Designing a small helical binder for a family 4 glycosyltransferase

The binder covers a largely hydrophobic patch of helices, edged by an aspartate and a neighbouring loop, on a glycosyltransferase family 4 protein from Oscillatoriales. Two helices of the 71-residue binder face this patch.

Target sequence: MSPKEIPADVKKLKLFYAGSLVQSKGVGDILRAVPKLKERNISVHLKMAGTGEEEFFTRRVEELQIKDYVEFMGLVLTHTLEPLMRESDIVLVTSRHEYPEGFPLTIQHALRTRTPIVASDHPMFKTHLKHGVNSMIFEAGNSQALAECIENLVSDSALYHNISVASHSTWHELRLPVKWAELIDRWLDDSPESKQWLFENRLASEYYNQKSSD

Starting binder: SQARKQRIVDELARQAQKEVDEILNSNLSPAEKQRRKREVSNFLLGVYMAARKHGLSTKLTEKAMADAEKI

Predicted starting complex, target first:
Amino acid sequence: MSPKEIPADVKKLKLFYAGSLVQSKGVGDILRAVPKLKERNISVHLKMAGTGEEEFFTRRVEELQIKDYVEFMGLVLTHTLEPLMRESDIVLVTSRHEYPEGFPLTIQHALRTRTPIVASDHPMFKTHLKHGVNSMIFEAGNSQALAECIENLVSDSALYHNISVASHSTWHELRLPVKWAELIDRWLDDSPESKQWLFENRLASEYYNQKSSD
Amino acid sequence: SQARKQRIVDELARQAQKEVDEILNSNLSPAEKQRRKREVSNFLLGVYMAARKHGLSTKLTEKAMADAEKI
């Protein structure tokens, strides 16, 4: 996919979140950032794909008076994630530090689409994401800092474009660690499906050669 | 069980630590050392990610990652 350009109209800024709708994933921090962005003359359309504590967050949307800015999409098909991210201006990955992040699947998808990422400073995200280089990083749980990162990103056309450009190399760097993590995760899982998957991939994997000495 | 999973993660970390130590003590060219450093570092990050997902200790994995940076 080609690199993206800064959105022309911050009165229609498209934000996308995909994941569980729970406080530990920073959903409340995103919602609290919406009125802060409005104070900065940035009007958003926030799409949230996933399930969880929908009634709780719907009530928060009402309390913050941001109903017209937020769309809860429910579960979406996996193959629709990249089209949704590509049509968006920013992908949000906002997990608080207590959430046990393993595979950054949302980050991988966003990097493939070249849509700039605004991510929290969760240790797992910082393994490959660097503020101002390939993403914008904010202090986890800090909705003010989240709003500031979004504002800074969409007010600097060179920054927005350069982050979109950097996504290709960042995605390539992330592929090998994630491949290893998937193999190890399936081995640890020890389910019938995981054992069959490992067996089917055994002859084609360098991982097998490293494990034969066990 | 968590104990089994922890033993697997720790053994993977120990095997990677051995590779790191071999590279550090080797007469390999700088280019070959950097190639092998990249490979073991990618593996260790994969172990770290999987261990975190399963709520396992990453202590041995982090030690090996830190020592790999010395290459």

All structures and binding outcomes here are computed, and none is measured. Each candidate is compared with the baseline, the best design so far, and every change is in the binder.

Which way does predicted affinity move with K5N/Y48R?

Result: Downward. In the starting binder, K5 on the first helix rests against target L188, and Y48 on the second against target M124. The candidate cannot be placed reliably on the target. A shorter side chain at one site and a charged one at the other may cover these nonpolar residues less well.

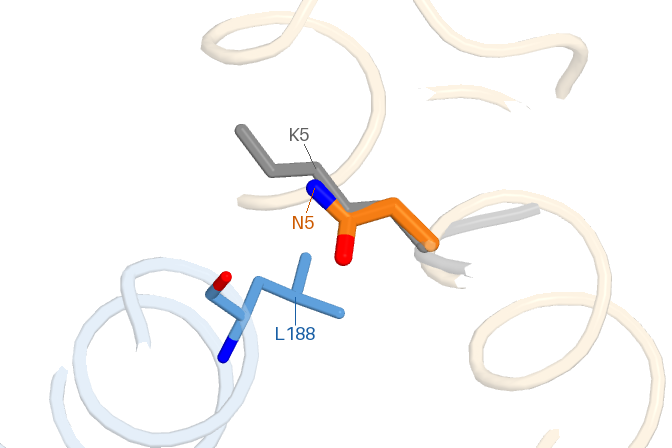
K5N beside target L188, overlaid on the baseline pose, with the old side chain gray, the new one orange and target residues blue. Only one of the repeated predictions is pictured each time, with dashes for its possible hydrogen bonds; some don't hold up in repeat predictions, and the text doesn't count them.

Hypothetically, would R4H/F43S make predicted binding worse or better?

Result: Worse. Binder R4 hydrogen-bonds to the backbone of target L188 and touches D190, while binder F43 lies against target W180 and Y207. No dependable complex emerges after the changes. Serine cannot replace a ring among aromatic neighbours, though the shorter reach of histidine may matter too.

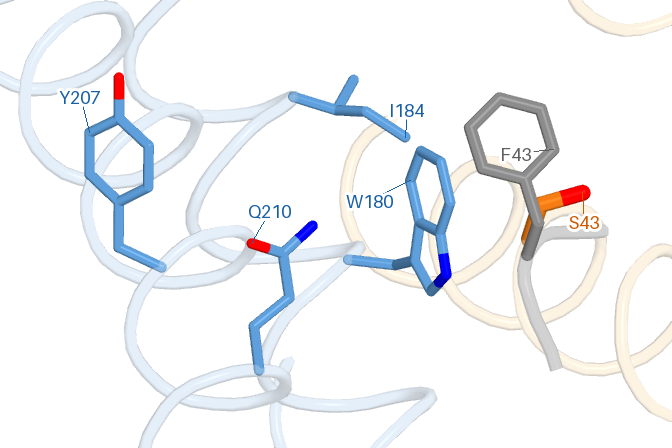
F43S with target W180, I184 and Y207.

Suppose you are considering ordering Q15D/V47I. Is it expected to bind better or worse than the baseline?

Result: Worse. Binder Q15 has no lasting target contact, and V47 sits against target I184. The candidate's placement is uncertain. Isoleucine may crowd a snug contact, or aspartate, a poor helix former, may unsettle the first helix.

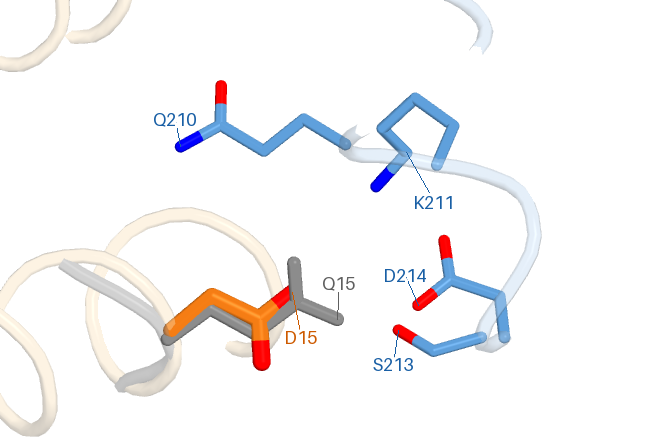
Q15D overlaid on the baseline pose, with target Q210, K211, S213 and D214.

If A31E/H54N goes into the binder, is the modelled complex more or less stable?

Result: About equally stable. Binder position 31 makes no steady contact either way. N54 keeps the histidine's hydrogen bond to target D185 but gives up its contact with L188. Meanwhile binder L45 trades target T127 for F103, and binder M49 loses target M124. The starting design remains the baseline.

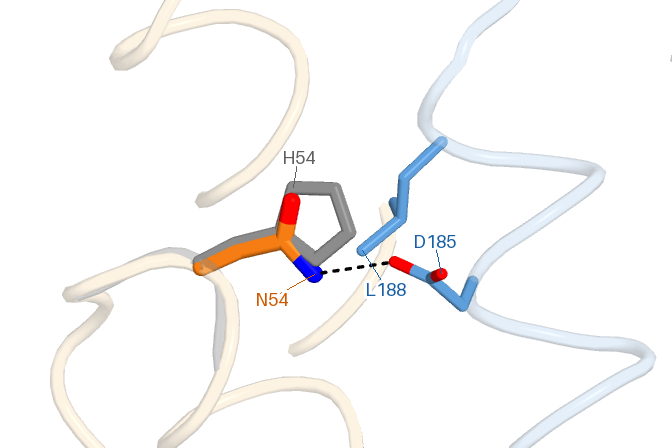
H54N with target D185 and L188, the old binder overlaid on the new pose.

In which direction does E19K/H54N move the computed affinity?

Result: Upward. Binder K19 reaches target Y208, whereas E19 has no steady partner. N54 again keeps the bond to target D185 and loses L188. Since the previous candidate shares H54N, the difference may come from lysine's long chain lying against the tyrosine, although A31E is also absent here. Both changes enter the baseline.

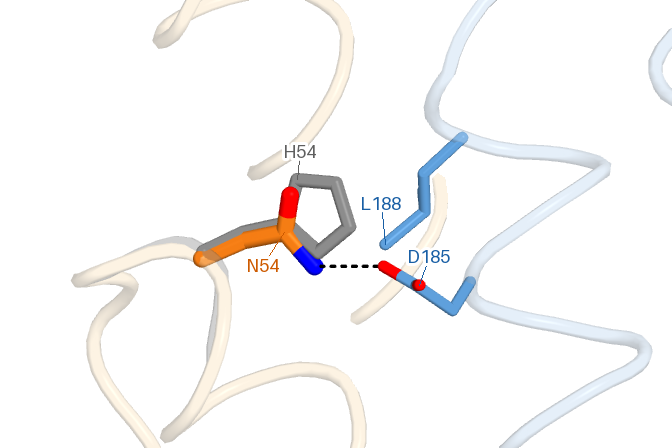
H54N beside target D185 and L188, with the earlier binder laid onto the new pose.

Would L45Y/M49L be expected to weaken binding or strengthen it?

Result: Weaken it greatly. Binder L45 touches target T127 and P177, and binder M49 nestles among target F103, P104, M124, P177, V178 and A181. The candidate finds no convincing pose. Branched leucine may fit that hollow less well than flexible methionine, and tyrosine may be too bulky next door.

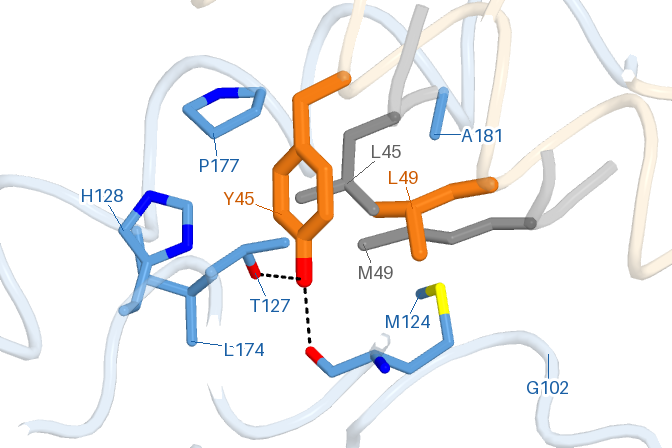
M49L and L45Y with target M124, T127, H128, P177 and A181.

Before you order N42Q/G46D, is it predicted to bind better or worse than the baseline?

Result: Far worse. Binder N42 leans on target L176 and P177, while binder G46 just grazes target P177, W180, A181 and I184. The new contacts cannot be read with confidence. Glycine probably lets the helix approach closely, and aspartate would push both bulk and charge into that nonpolar gap. The longer glutamine may add to the cost.

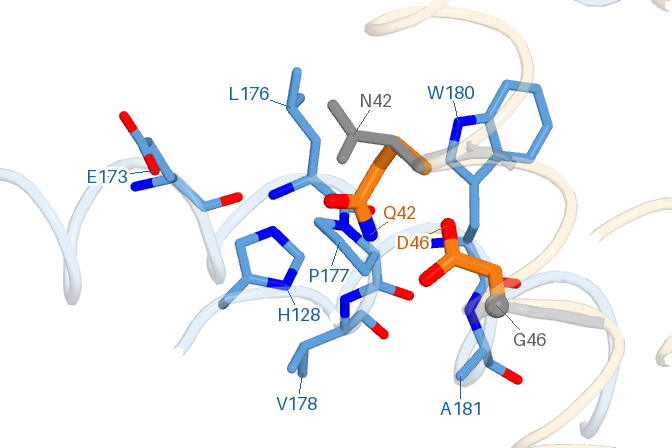
N42Q and G46D overlaid on the baseline pose, with target L176, P177, W180 and A181.

With R4I/L12V in the binder, is the predicted complex more or less stable?

Result: Less stable. Binder R4 bonds to the backbone of target L188, despite the like charge of target K195 nearby, and binder L12 covers target I184 and W187. The candidate has no trustworthy placement. Isoleucine removes the repulsion but cannot make the side-chain hydrogen bond, and valine may fall short of leucine's partners.

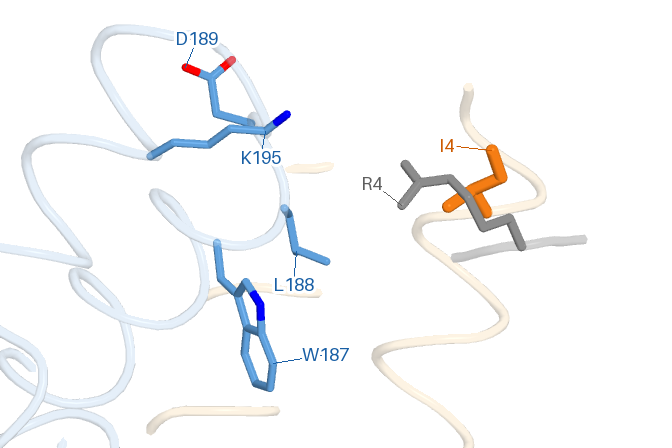
R4I with target W187, L188, D189 and K195.

Where does predicted affinity go with L12A/R52E?

Result: Sharply downward. Binder L12 meets target I184 and W187, while binder R52 lies along target P100 and E101 and bonds to the latter's backbone. The binding geometry becomes unclear. Alanine probably leaves hydrophobic surface uncovered, and glutamate may be repelled by target E101.

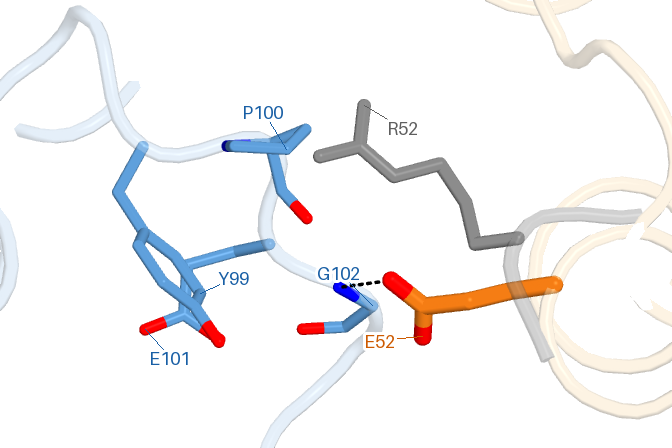
R52E with target Y99, P100, E101 and G102.

Hypothetically, would V40A/G46L make modelled binding worse or better?

Result: Much worse. Binder V40 has no steady target contact, and G46 skims the target surface around P177 and W180. No reliable pose results. Leucine's chemistry suits a nonpolar surface, so its poor showing alongside aspartate suggests a lack of room, although V40A could also disturb the binder's own fold.

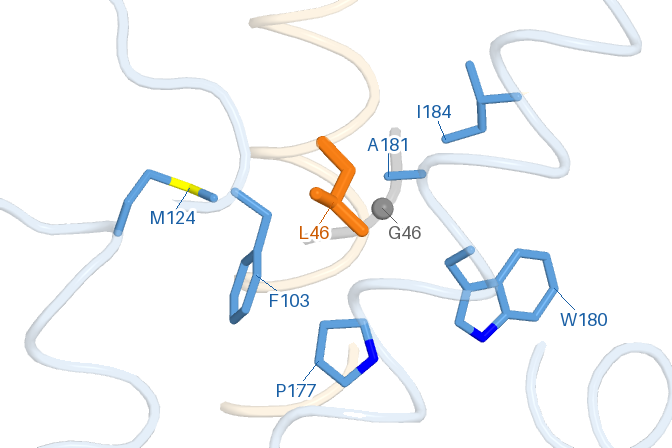
G46L with target P177, W180, A181 and I184.

If you are weighing an order for G46M/A50Y, should you expect better or worse binding?

Result: Far worse. Binder G46 and A50 sit a helical turn apart, both close to target I184. With both enlarged, the binder has no well-defined seat. These small residues plausibly form a flat face that larger ones would prop away from the target.

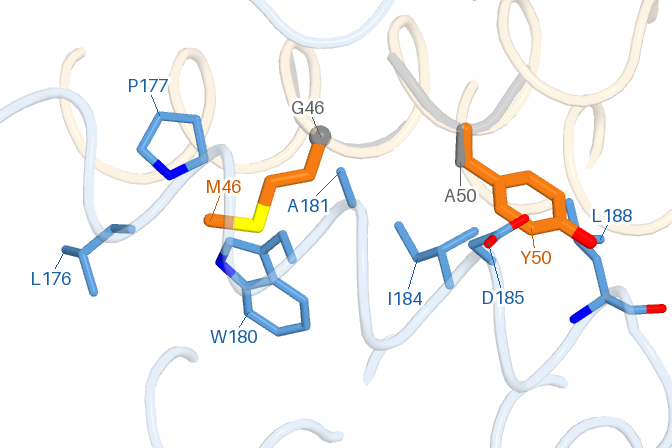
G46M and A50Y overlaid on the baseline pose, with target P177, W180, A181 and I184.

If R4W/M49I goes in, is the computed complex more or less stable?

Result: Much less stable. The changes replace the arginine that bonds to the backbone of target L188 and the methionine lodged between target F103, M124 and P177. What the replacements touch is uncertain. Isoleucine, like leucine earlier, may be the wrong shape for the methionine's hollow, but neither is tested alone.

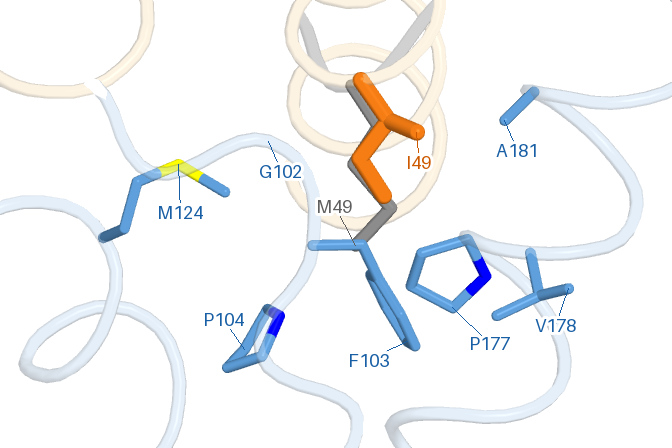
M49I with target F103, P104, M124, P177, V178 and A181.

Which way does L45I/R52G shift predicted affinity?

Result: Sharply upward. Binder I45 keeps target P177 and exchanges T127 for H128. G52 loses the arginine's hydrogen bond and only brushes target P100, E101, G102 and M124, but binder K53 gains a backbone-to-backbone hydrogen bond with target E101. Contacts from binder M49 to target P104 and binder K53 to target F103 disappear. Removing the long arginine may let the helix settle against the loop, while isoleucine may fit its site better. Both changes join the baseline.

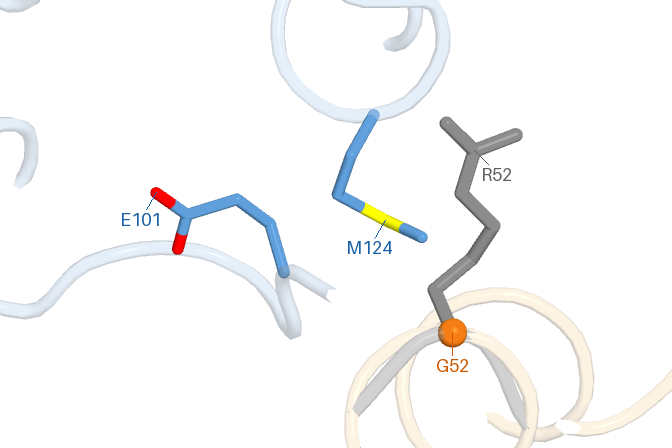
R52G with target E101 and M124, the old binder overlaid on the new pose.

Would I45R/Y48M make this a worse or a better binder in the prediction?

Result: Much worse. Binder R45 still touches target H128 and P177. However, binder Y48 now spans target P123, M124 and T127, and methionine retains only M124. The backbone bond from binder K53 to target E101 also goes. Losing the broad ring, adding a charge beside it, or both may loosen this edge.

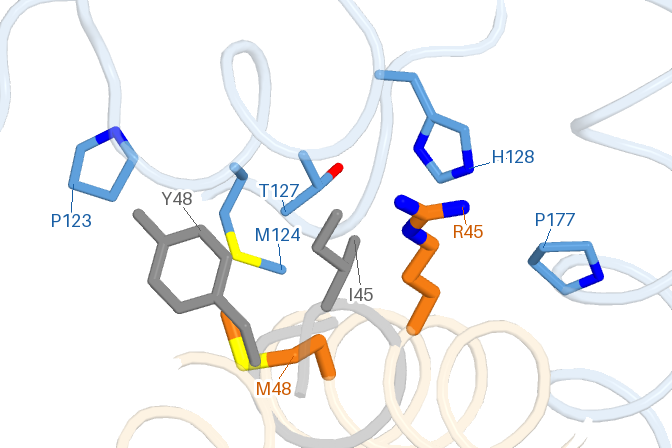
I45R and Y48M with target P123, M124, T127, H128 and P177.

Say you might order K19A/I45L. Is it predicted to bind better or worse than the baseline?

Result: Far worse. Binder K19 has no steady target contact in this baseline, nor does A19. The restored L45 keeps target H128 and P177 and adds T127. These contacts do not explain the drop, and either change could be responsible.

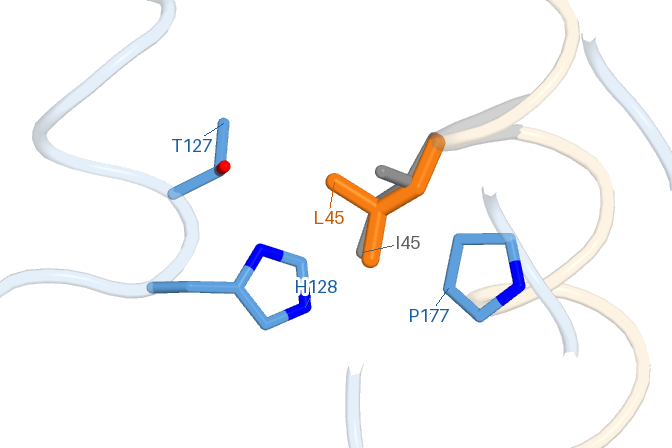
I45L with target T127, H128 and P177, the old binder overlaid on the new pose.

Does Y48R/K53R leave the modelled complex more or less stable?

Result: Much less stable. Binder R48 keeps target M124 and hydrogen-bonds to T127 and the P123 backbone. Binder R53 retains the salt bridge to target D185 but loses lysine's close packing there and the backbone bond to E101. Binder M49 gains target G102. The new polar contacts apparently cannot repay the lost fit, perhaps because they merely replace bonds to water.

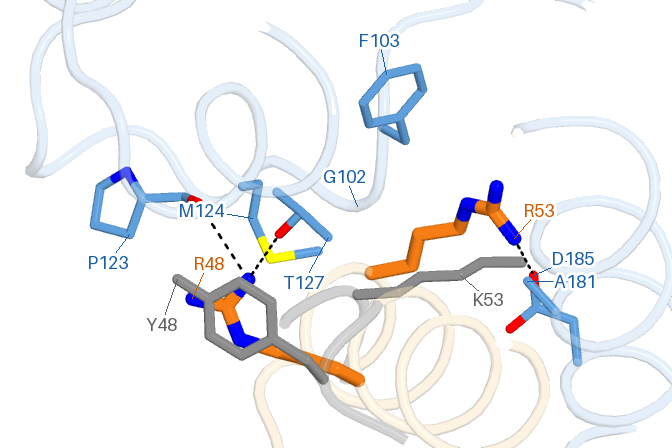
K53R and Y48R with target P123, M124, T127 and D185.

In which direction does expected affinity move with V47T/K53F?

Result: Steeply downward. Binder V47 covers target I184, and binder K53 links target D185 and E101. The candidate has no clear docking position. Threonine brings a hydroxyl to a hydrophobic contact, and phenylalanine cannot form a salt bridge, so both may hurt.

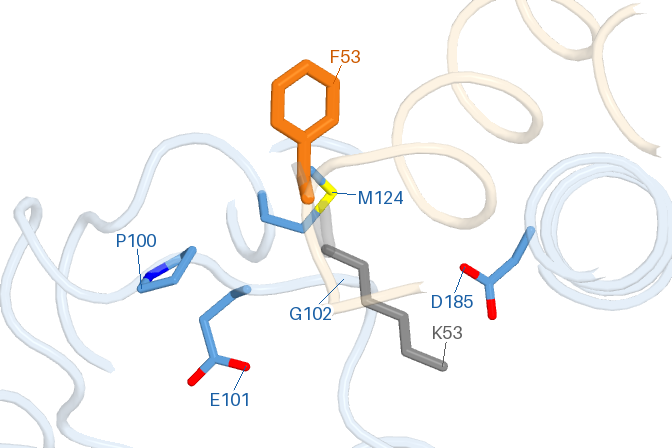
K53F overlaid on the baseline pose, with target E101, G102, M124 and D185.

Hypothetically, would E39R/Y48E make computed binding worse or better?

Result: Much worse. Binder E39 has no regular target partner, while Y48 lies across target P123, M124 and T127. The resulting complex is too uncertain to inspect. Glutamate is probably a poor cover for this mostly nonpolar patch, though the charge reversal at binder position 39 may contribute.

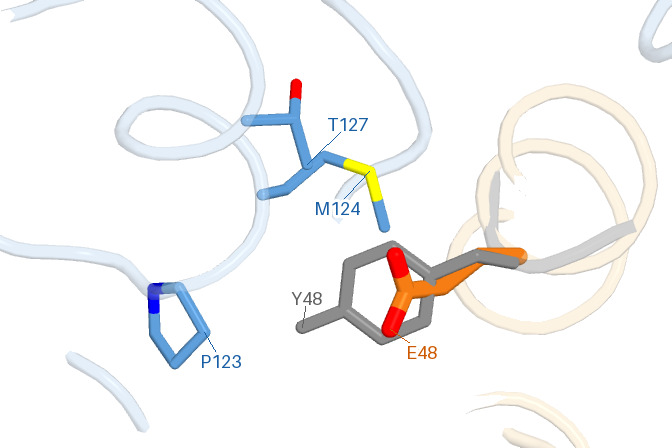
Y48E overlaid on the baseline pose, with target P123, M124 and T127.

The best design overall carries E19K/L45I/R52G/H54N. It is predicted to bind far better than the start, with a confidently modelled interface.

Final binder: SQARKQRIVDELARQAQKKVDEILNSNLSPAEKQRRKREVSNFLIGVYMAAGKNGLSTKLTEKAMADAEKI

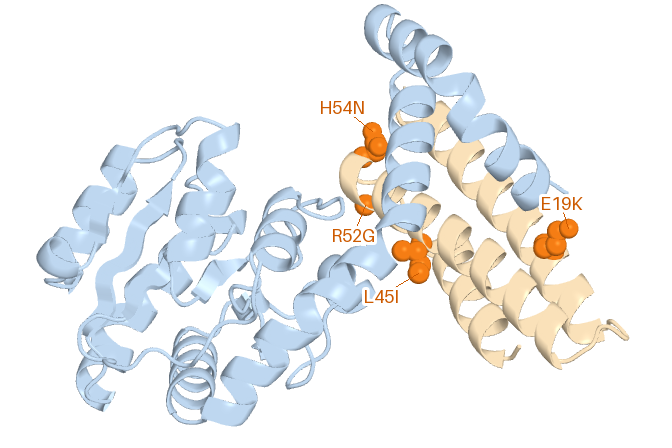
The whole final complex, with the target pale blue, the binder pale orange and side chains that differ from the start as orange spheres.

Because the changes come in pairs, preferences at single positions are inferences. The predictions favor hydrophobic cover for target W180, I184, W187 and L188, supplied by binder I8, V9, L12, F43 and V47. At the centre of the second helix they favor tiny side chains at binder positions 46 and 50, with a flexible methionine at 49 reaching between target F103, M124 and P177. Alongside, binder N42 and I45 meet target P177, and the ring of binder Y48 covers the patch around target M124.

At the polar edge, they favor binder K53 and a hydrogen-bonding side chain at 54 facing target D185, with glycine at 52, where the binder backbone approaches target E101. Binder K19 belongs to the favored combination, although it has no steady final contact. The predictions disfavor bulk at 46 and 50, branched replacements for M49, shrinking L12 or F43, losing the ring at 48, and negative charge facing the target loop. They appear to reward a close overall fit more than added contacts.